# How a minibinder sits on GbsR, and what substitutions did to the fit

The starting design was an 83-residue minibinder that rested two helices against GbsR, a MarR-family DNA-binding transcriptional regulator from Psychroflexus.

Target sequence (possibly one domain of the protein): MKPKHNPAQTCSHVPDKELSLHLEKEQHLPPLAAKIYSLLILSNAEALTFEEIKDLTGASKSSVSNQLNFLIEEGRVDFIFKDDKRKRYFKTKRDYFKKTLELHLKETDKEINILSKIIQHKADQDFNKKLVSIFKTHLENQKKNILETLNTLKETSHNIDTYEK

Starting binder: ESLEEIVLDLMMEEVRADRPMRRRYRRAVRADSDDDDDDDDDDDEDEVDFRIFNKNGNVLGIFKVSPEFQPSPLLQFLIFLLQ

In silico complex, binder last:
Amino acid sequence: MKPKHNPAQTCSHVPDKELSLHLEKEQHLPPLAAKIYSLLILSNAEALTFEEIKDLTGASKSSVSNQLNFLIEEGRVDFIFKDDKRKRYFKTKRDYFKKTLELHLKETDKEINILSKIIQHKADQDFNKKLVSIFKTHLENQKKNILETLNTLKETSHNIDTYEK
Amino acid sequence: ESLEEIVLDLMMEEVRADRPMRRRYRRAVRADSDDDDDDDDDDDEDEVDFRIFNKNGNVLGIFKVSPEFQPSPLLQFLIFLLQ
Repeated sequence: MKPKHNPAQTCSHVPDKELSLHLEKEQHLPPLAAKIYSLLILSNAEALTFEEIKDLTGASKSSVSNQLNFLIEEGRVDFIFKDDKRKRYFKTKRDYFKKTLELHLKETDKEINILSKIIQHKADQDFNKKLVSIFKTHLENQKKNILETLNTLKETSHNIDTYEK
Repeated sequence: ESLEEIVLDLMMEEVRADRPMRRRYRRAVRADSDDDDDDDDDDDEDEVDFRIFNKNGNVLGIFKVSPEFQPSPLLQFLIFLLQ
């Protein structure tokens, strides 16, 4: 006879409180959204149903629904239908990391352009010009790293798709 | 475009980006309440003045921001250069 299987019990060895607090404090997620997202990240199951999320969090139906909608609008969570096509199974969205890096690249480019304008206007203080140049070089290296990471993600997604035909 | 103009333009952009983020967060937090109040007027949040000064001590600009607002590292650096 198989032991009772509970996704929360299989994840109990993982520091879900630490991840949830990080998401709340550093990524500015509302507390329940952070808890739900943490559960989805750490779950051994590919996806969780609405009822599983509700039972694991102990939150009300309306609260869980609203926070899942928030996570979906943020691009962090998606859902699929399985064979029964009646229940939504919620999971993390694979491309969230890629999209986050693309936004960061866009902001880094904007910052580089701002610093370039400052250098062109030739501040009277040589020390400030050196500081601006140092910061711009830092951002250019950051841009290079982001582009390299995006390329690695592209190669990794291609390999995963090949295995999962 | 002078350094002061660049600083003020960047500050305005960061304030503009901060407001939608705070509105989404407040809406989500209110939706976690048992009293589901759908009044989402975001003007209720307490805001504070963020003042930018030039090297002479004159006020360059005053912006309304959330108490948790933190300027980006770039904006902080540019404000430092004004000193």

Along the binder's first helix, Leu3 lay against target Ile118, while Glu13 and Arg24 formed salt bridges with target Lys110 and Glu74. Binder Tyr25 covered the target's His28–Pro30 loop, and Ala28 sat against target Pro30 and Phe70. The second helix presented Leu74, Phe77, Leu78 and Leu81 to a largely hydrophobic target surface that included Leu115, Ile118, Leu131, Val132 and Phe135.

All structures and outcomes here came from computation, with nothing measured at the bench. Each variant was built on the current lead, the best design up to that point.

## Salt bridges and packing along both helices

The first variant carried Arg24→Lys, and predicted binding was essentially unaffected. Lysine kept the salt bridge to target Glu74, suggesting that either positive side chain could serve. The starting design remained the current lead.

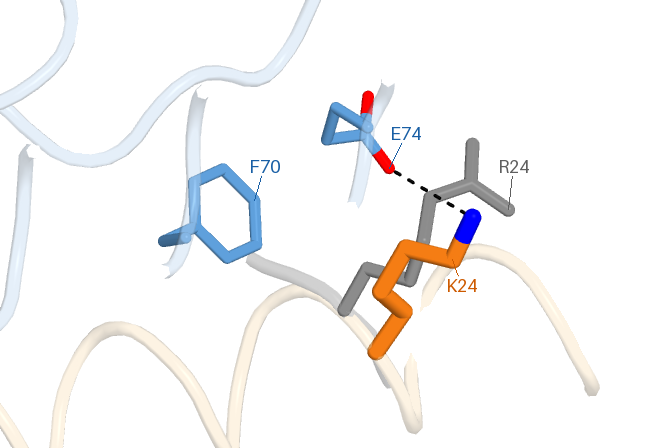
Arg24→Lys beside target Phe70 and Glu74, with the old side chain gray, the new one orange and target residues blue. Here and below, any dashes link polar atoms that lie close in one sampled model; the text goes by what most predictions agree on, which may be fewer bonds.

Val29→Met with Leu74→Tyr was predicted to make binding much weaker. Binder Val29 had grazed target Pro30 and Pro31, while Leu74 had nestled against target Glu111, Leu115 and Phe135. The variant could not be placed reliably. Both new side chains were larger, so crowding was plausible at either site.

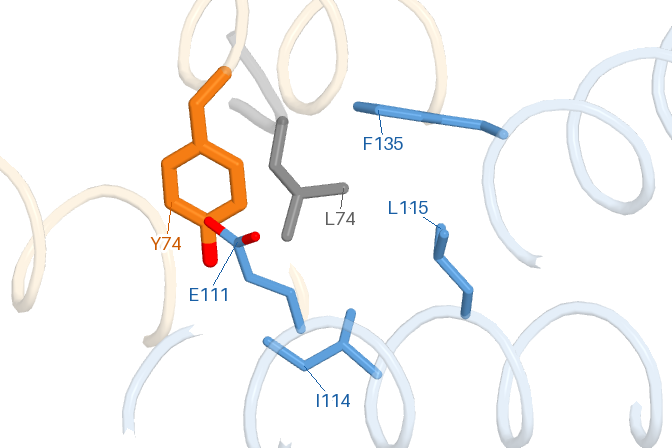
Leu74→Tyr, overlaid on the earlier design's pose, with target Glu111, Ile114, Leu115 and Phe135.

Modelling Glu13→Ala suggested far poorer binding. Alanine removed the carboxylate that had paired with target Lys110, and no dependable binding mode emerged. Because this substitution came alone, it pointed to the glutamate, probably through its salt bridge, as an important anchor.

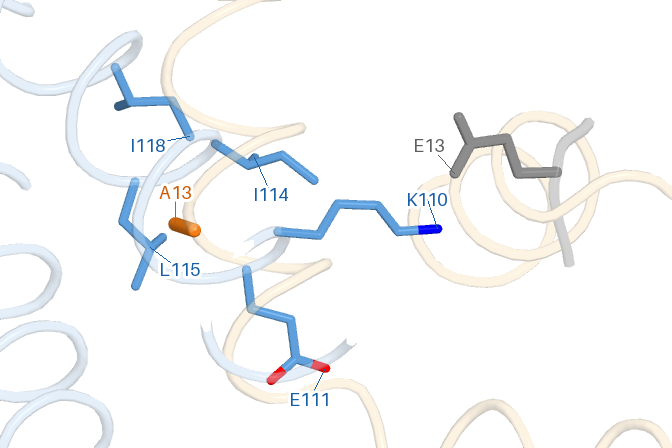
Glu13→Ala, overlaid on the earlier design's pose, with target Lys110, Glu111, Ile114, Leu115 and Ile118.

The binder with Tyr25→Trp and Leu81→Phe was expected to grip less tightly. Tyr25 had lain across target His28, Leu29 and Pro30, and binder Leu81 against target Asn128. The larger side chains may have fitted poorly, but the variant's placement was uncertain and neither could be singled out.

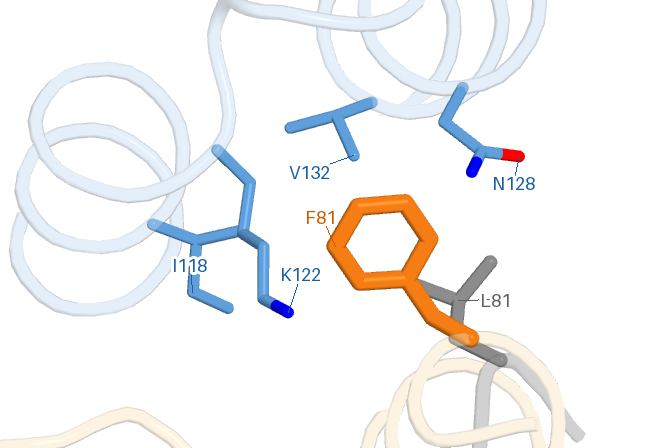
Leu81→Phe with target Ile118, Lys122, Asn128 and Val132.

## The acidic loop and the second helix

Next came Asp41→Glu, which left computed binding about the same. This position in the binder's acidic loop made no lasting contact with the target in either form, and the substitution preserved its charge.

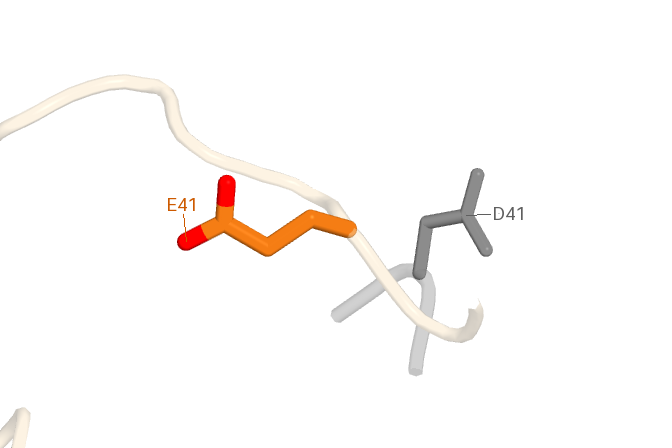
Asp41→Glu, with no target residue near enough to draw.

According to the prediction, Phe80→Ile made binding far weaker. Binder Phe80 had only brushed target Leu131, yet the variant had no convincing position on the target. So light a contact did not explain the loss. The ring may have supported the binder's own packing around the second helix.

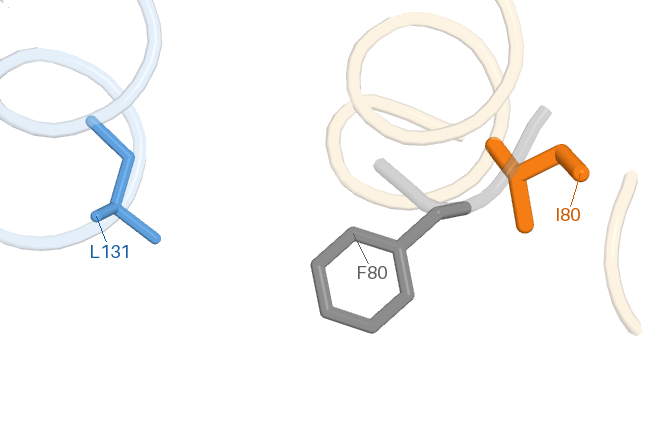
Phe80→Ile beside target Leu131.

The calculation for Pro73→Leu suggested little change in binding. Leucine settled against target Phe135, which proline had hardly reached, but the fuller contact brought no clear benefit and was not carried forward.

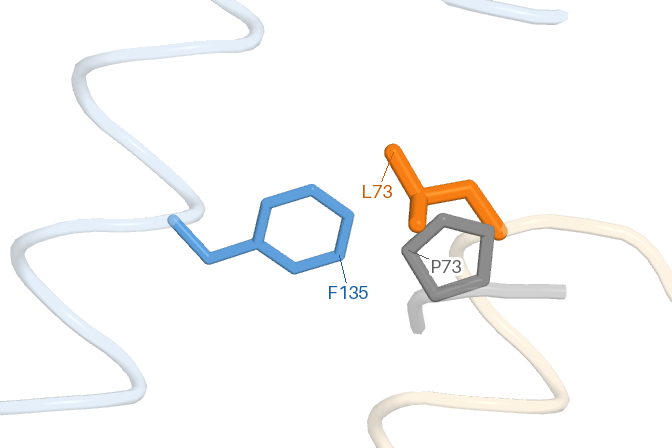
Pro73→Leu beside target Phe135.

## The helix faces and their surroundings

The form combining Leu3→Ile, Leu78→Thr and Leu81→Phe was predicted to hold on far less tightly. Binder Leu3 and Leu78 had both leaned on target Ile118, and binder Leu81 on target Asn128. No reliable new contacts could be assigned. Isoleucine and threonine branch close to the backbone and suit helices less well than leucine, and threonine adds polarity, but any of the three substitutions could have contributed.

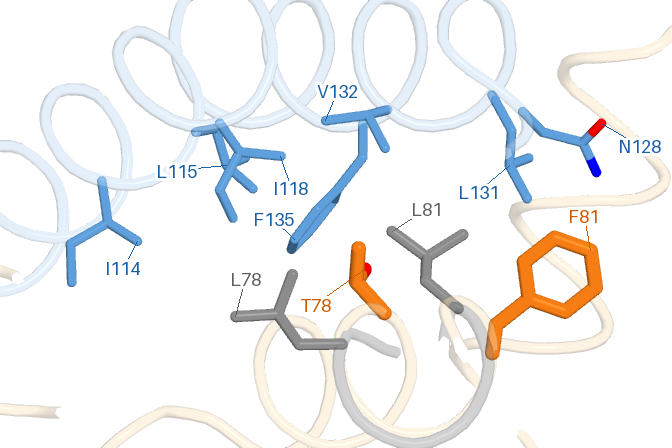
Leu78→Thr and Leu81→Phe with target Ile114, Leu115, Ile118, Asn128, Leu131, Val132 and Phe135.

Leu10→Arg was then examined with Tyr25→Trp, and modelled binding was greatly diminished. Binder Leu10 had made no persistent target contact, whereas Tyr25 had covered the target's His28–Pro30 loop. The variant's placement was unresolved. Tryptophan at position 25 had now appeared in two weaker variants, although never alone, and a new charge at position 10 might also have disturbed the binder's packing.

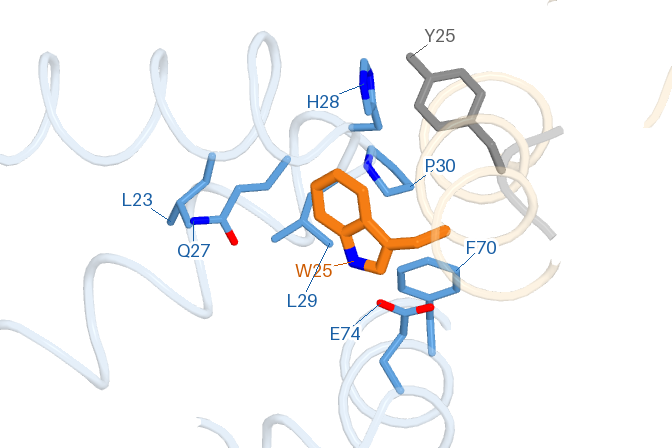
Tyr25→Trp, overlaid on the earlier design's pose, with target Leu23, Gln27, His28, Leu29, Pro30, Phe70 and Glu74.

Together, Pro20→Ala, Lys64→Arg and Ser66→Ala were predicted to make binding stronger. None of these positions touched the target consistently before or after, though binder Asp32 gained a hydrogen bond to target Gln67. Replacing proline may have steadied the first helix, but the contacts did not establish a cause. This variant became the current lead.

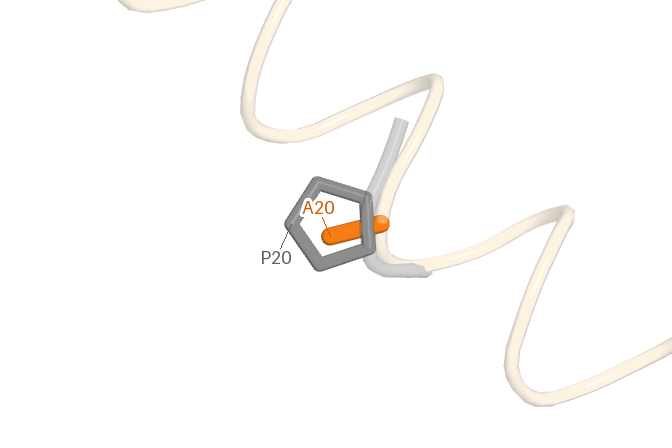
Pro20→Ala, with no target residue near enough to draw.

## Around target Ile114 and Phe135

Evaluating Ala28→Ile with Phe77→Tyr gave much poorer predicted binding. Binder Ala28 had sat against target Phe70, its backbone hydrogen-bonded to target Gln67. Binder Phe77 had lain among target Leu115, Leu131, Val132 and Phe135. The variant yielded no trustworthy arrangement. Isoleucine may have crowded a close approach, or the tyrosine hydroxyl may have been costly to bury among nonpolar side chains.

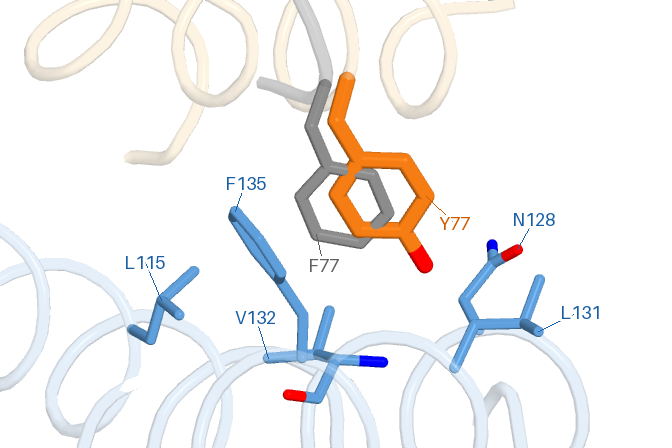
Phe77→Tyr with target Leu115, Asn128, Leu131, Val132 and Phe135.

The binder carrying Met11→Ala and Leu74→Phe gripped more tightly in the model. Phe74 kept leucine's contacts with target Glu111, Leu115 and Phe135 and also reached Ile114, while binder position 11 had no steady contact in either form. Elsewhere, binder Ile6 met target Ile114, but binder Asp32, Phe77 and Leu78 lost their respective contacts with target Gln67, Leu115 and Ile118. The broader ring plausibly filled the site better, although Met11→Ala may have shared the credit. Both substitutions passed into the current lead.

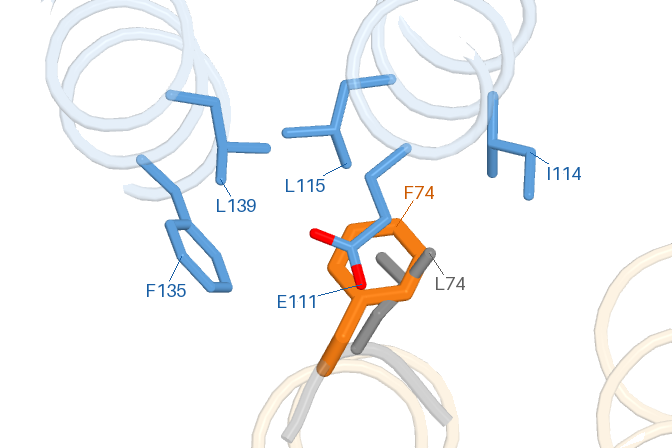
Leu74→Phe with target Glu111, Ile114, Leu115, Phe135 and Leu139.

The next variant combined Leu3→Tyr, Phe74→Asn and Leu78→Val, and predicted binding fell sharply. Binder Leu3 had rested on target Ile118, Leu78 on target Ile114, and Phe74 across the patch around target Leu115 and Phe135. The new complex was too uncertain to read. Trading that ring for a small polar amide was a likely cause, though it was not isolated.

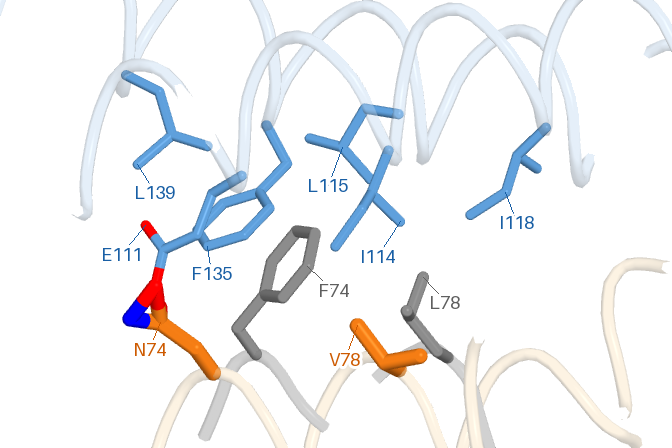
Phe74→Asn and Leu78→Val with target Glu111, Ile114, Leu115, Ile118, Phe135 and Leu139.

Phe74→Ser alone was computed to make binding far weaker. Serine still touched target Glu111 and formed a hydrogen bond with it, but gave up target Ile114, Leu115 and Phe135. Binder Phe77 regained contact with target Leu115 without rescuing the design. Hydrophobic coverage here appeared to be worth much more than the added hydrogen bond.

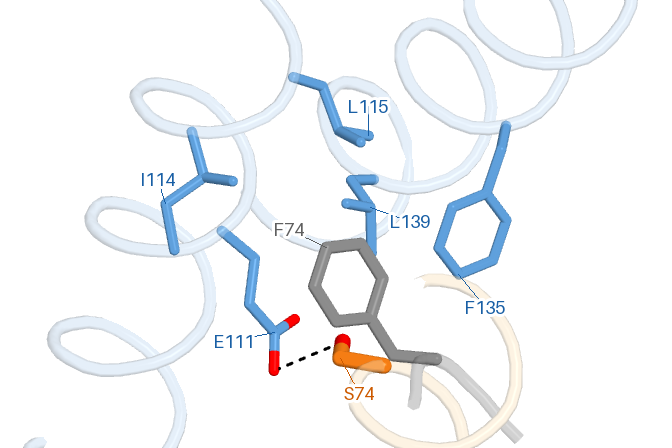
Phe74→Ser with target Glu111, Ile114, Leu115, Phe135 and Leu139.

Modelling Leu10→Val suggested better binding. In the current lead, leucine had skimmed target Lys110. Valine instead lightly touched target Ile114, with which binder Ile6 lost contact. These small shifts did not explain the gain, though a shorter side chain may have let the helix settle more comfortably. The variant became the current lead.

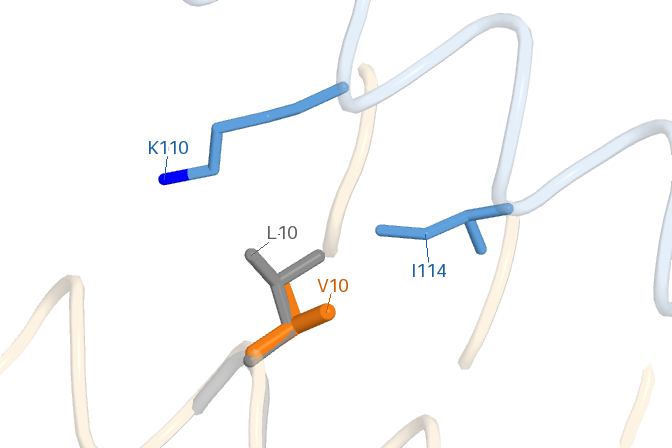
Leu10→Val with target Lys110 and Ile114.

The Phe74→Tyr and Leu78→Val form was expected to grip less tightly. Tyrosine touched the same target residues as phenylalanine, and valine rested on target Ile118, where leucine had only grazed Leu115 and Ile118. Binder Leu3 and Val10 also gained packing against target His121 and Ile114, respectively, and binder Leu81 gained a backbone hydrogen bond to target Lys122. A partly buried hydroxyl or valine's poorer fit in a helix may have outweighed these additions.

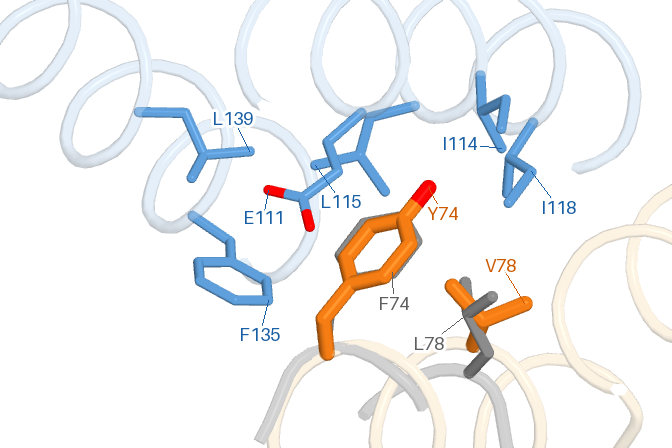
Phe74→Tyr and Leu78→Val with target Glu111, Ile114, Leu115, Ile118, Phe135 and Leu139.

Ala31→Arg, Phe74→Tyr and Leu81→Val were examined together, and computed binding was diminished. Arg31 kept alanine's contact with target Asn66, adding a backbone hydrogen bond there and a salt bridge to target Glu73. Binder Tyr74 lost target Ile114, while Val81 exchanged target Asn128 for Phe127 and kept Val132. Every variant with tyrosine at position 74 had fared worse, which cast suspicion on the hydroxyl, although other substitutions always accompanied it.

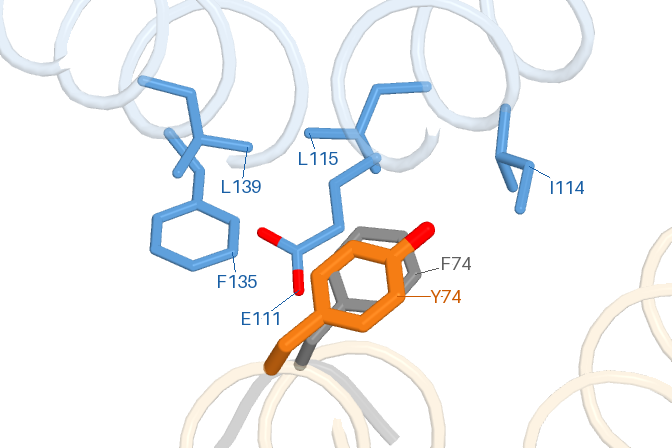
Phe74→Tyr with target Glu111, Ile114, Leu115, Phe135 and Leu139.

## The whole interface

The best design was the Leu10→Val variant, which also carried Met11→Ala, Pro20→Ala, Lys64→Arg, Ser66→Ala and Leu74→Phe. It was predicted to bind far better than the starting design, with a confidently modelled interface.

Final binder: ESLEEIVLDVAMEEVRADRAMRRRYRRAVRADSDDDDDDDDDDDEDEVDFRIFNKNGNVLGIFRVAPEFQPSPFLQFLIFLLQ

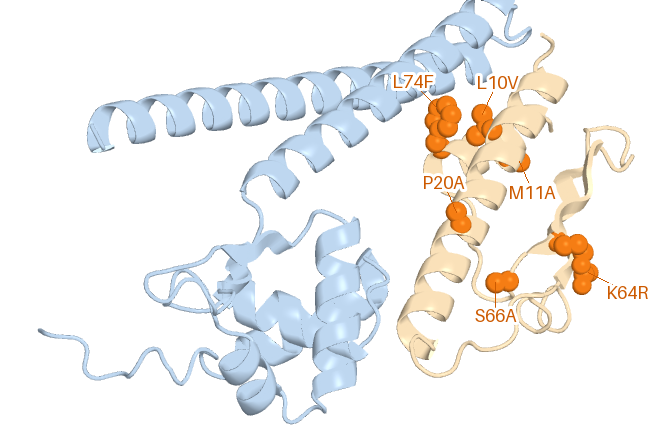
The final complex, with the target pale blue, the binder pale orange and side chains that differ from the start shown as orange spheres.

The predictions favored a nonpolar face on the binder's second helix. Phe74 covered target Glu111, Ile114, Leu115 and Phe135, while binder Phe77, Phe80 and Leu81 extended the contact toward target Leu131, Val132 and Asn128. Single substitutions gave the firmest support to the phenylalanines at 74 and 80, and to Glu13 opposite target Lys110.

On the first helix, they also favored valine over leucine at position 10 and accepted either arginine or lysine at 24, facing target Glu74. The best design retained Leu3 against target Ile118, Tyr25 on the target's His28–Pro30 loop and a small Ala28 beside target Phe70, though these positions were varied only in combination.

The clearest things to avoid were removing the acid at binder position 13, losing the ring at 80 and putting a small polar residue at 74. More tentatively, the predictions argued against tyrosine at 74 or 77, valine or threonine at 78, and extra bulk at 25, 28 or 81, even where a variant picked up new contacts elsewhere.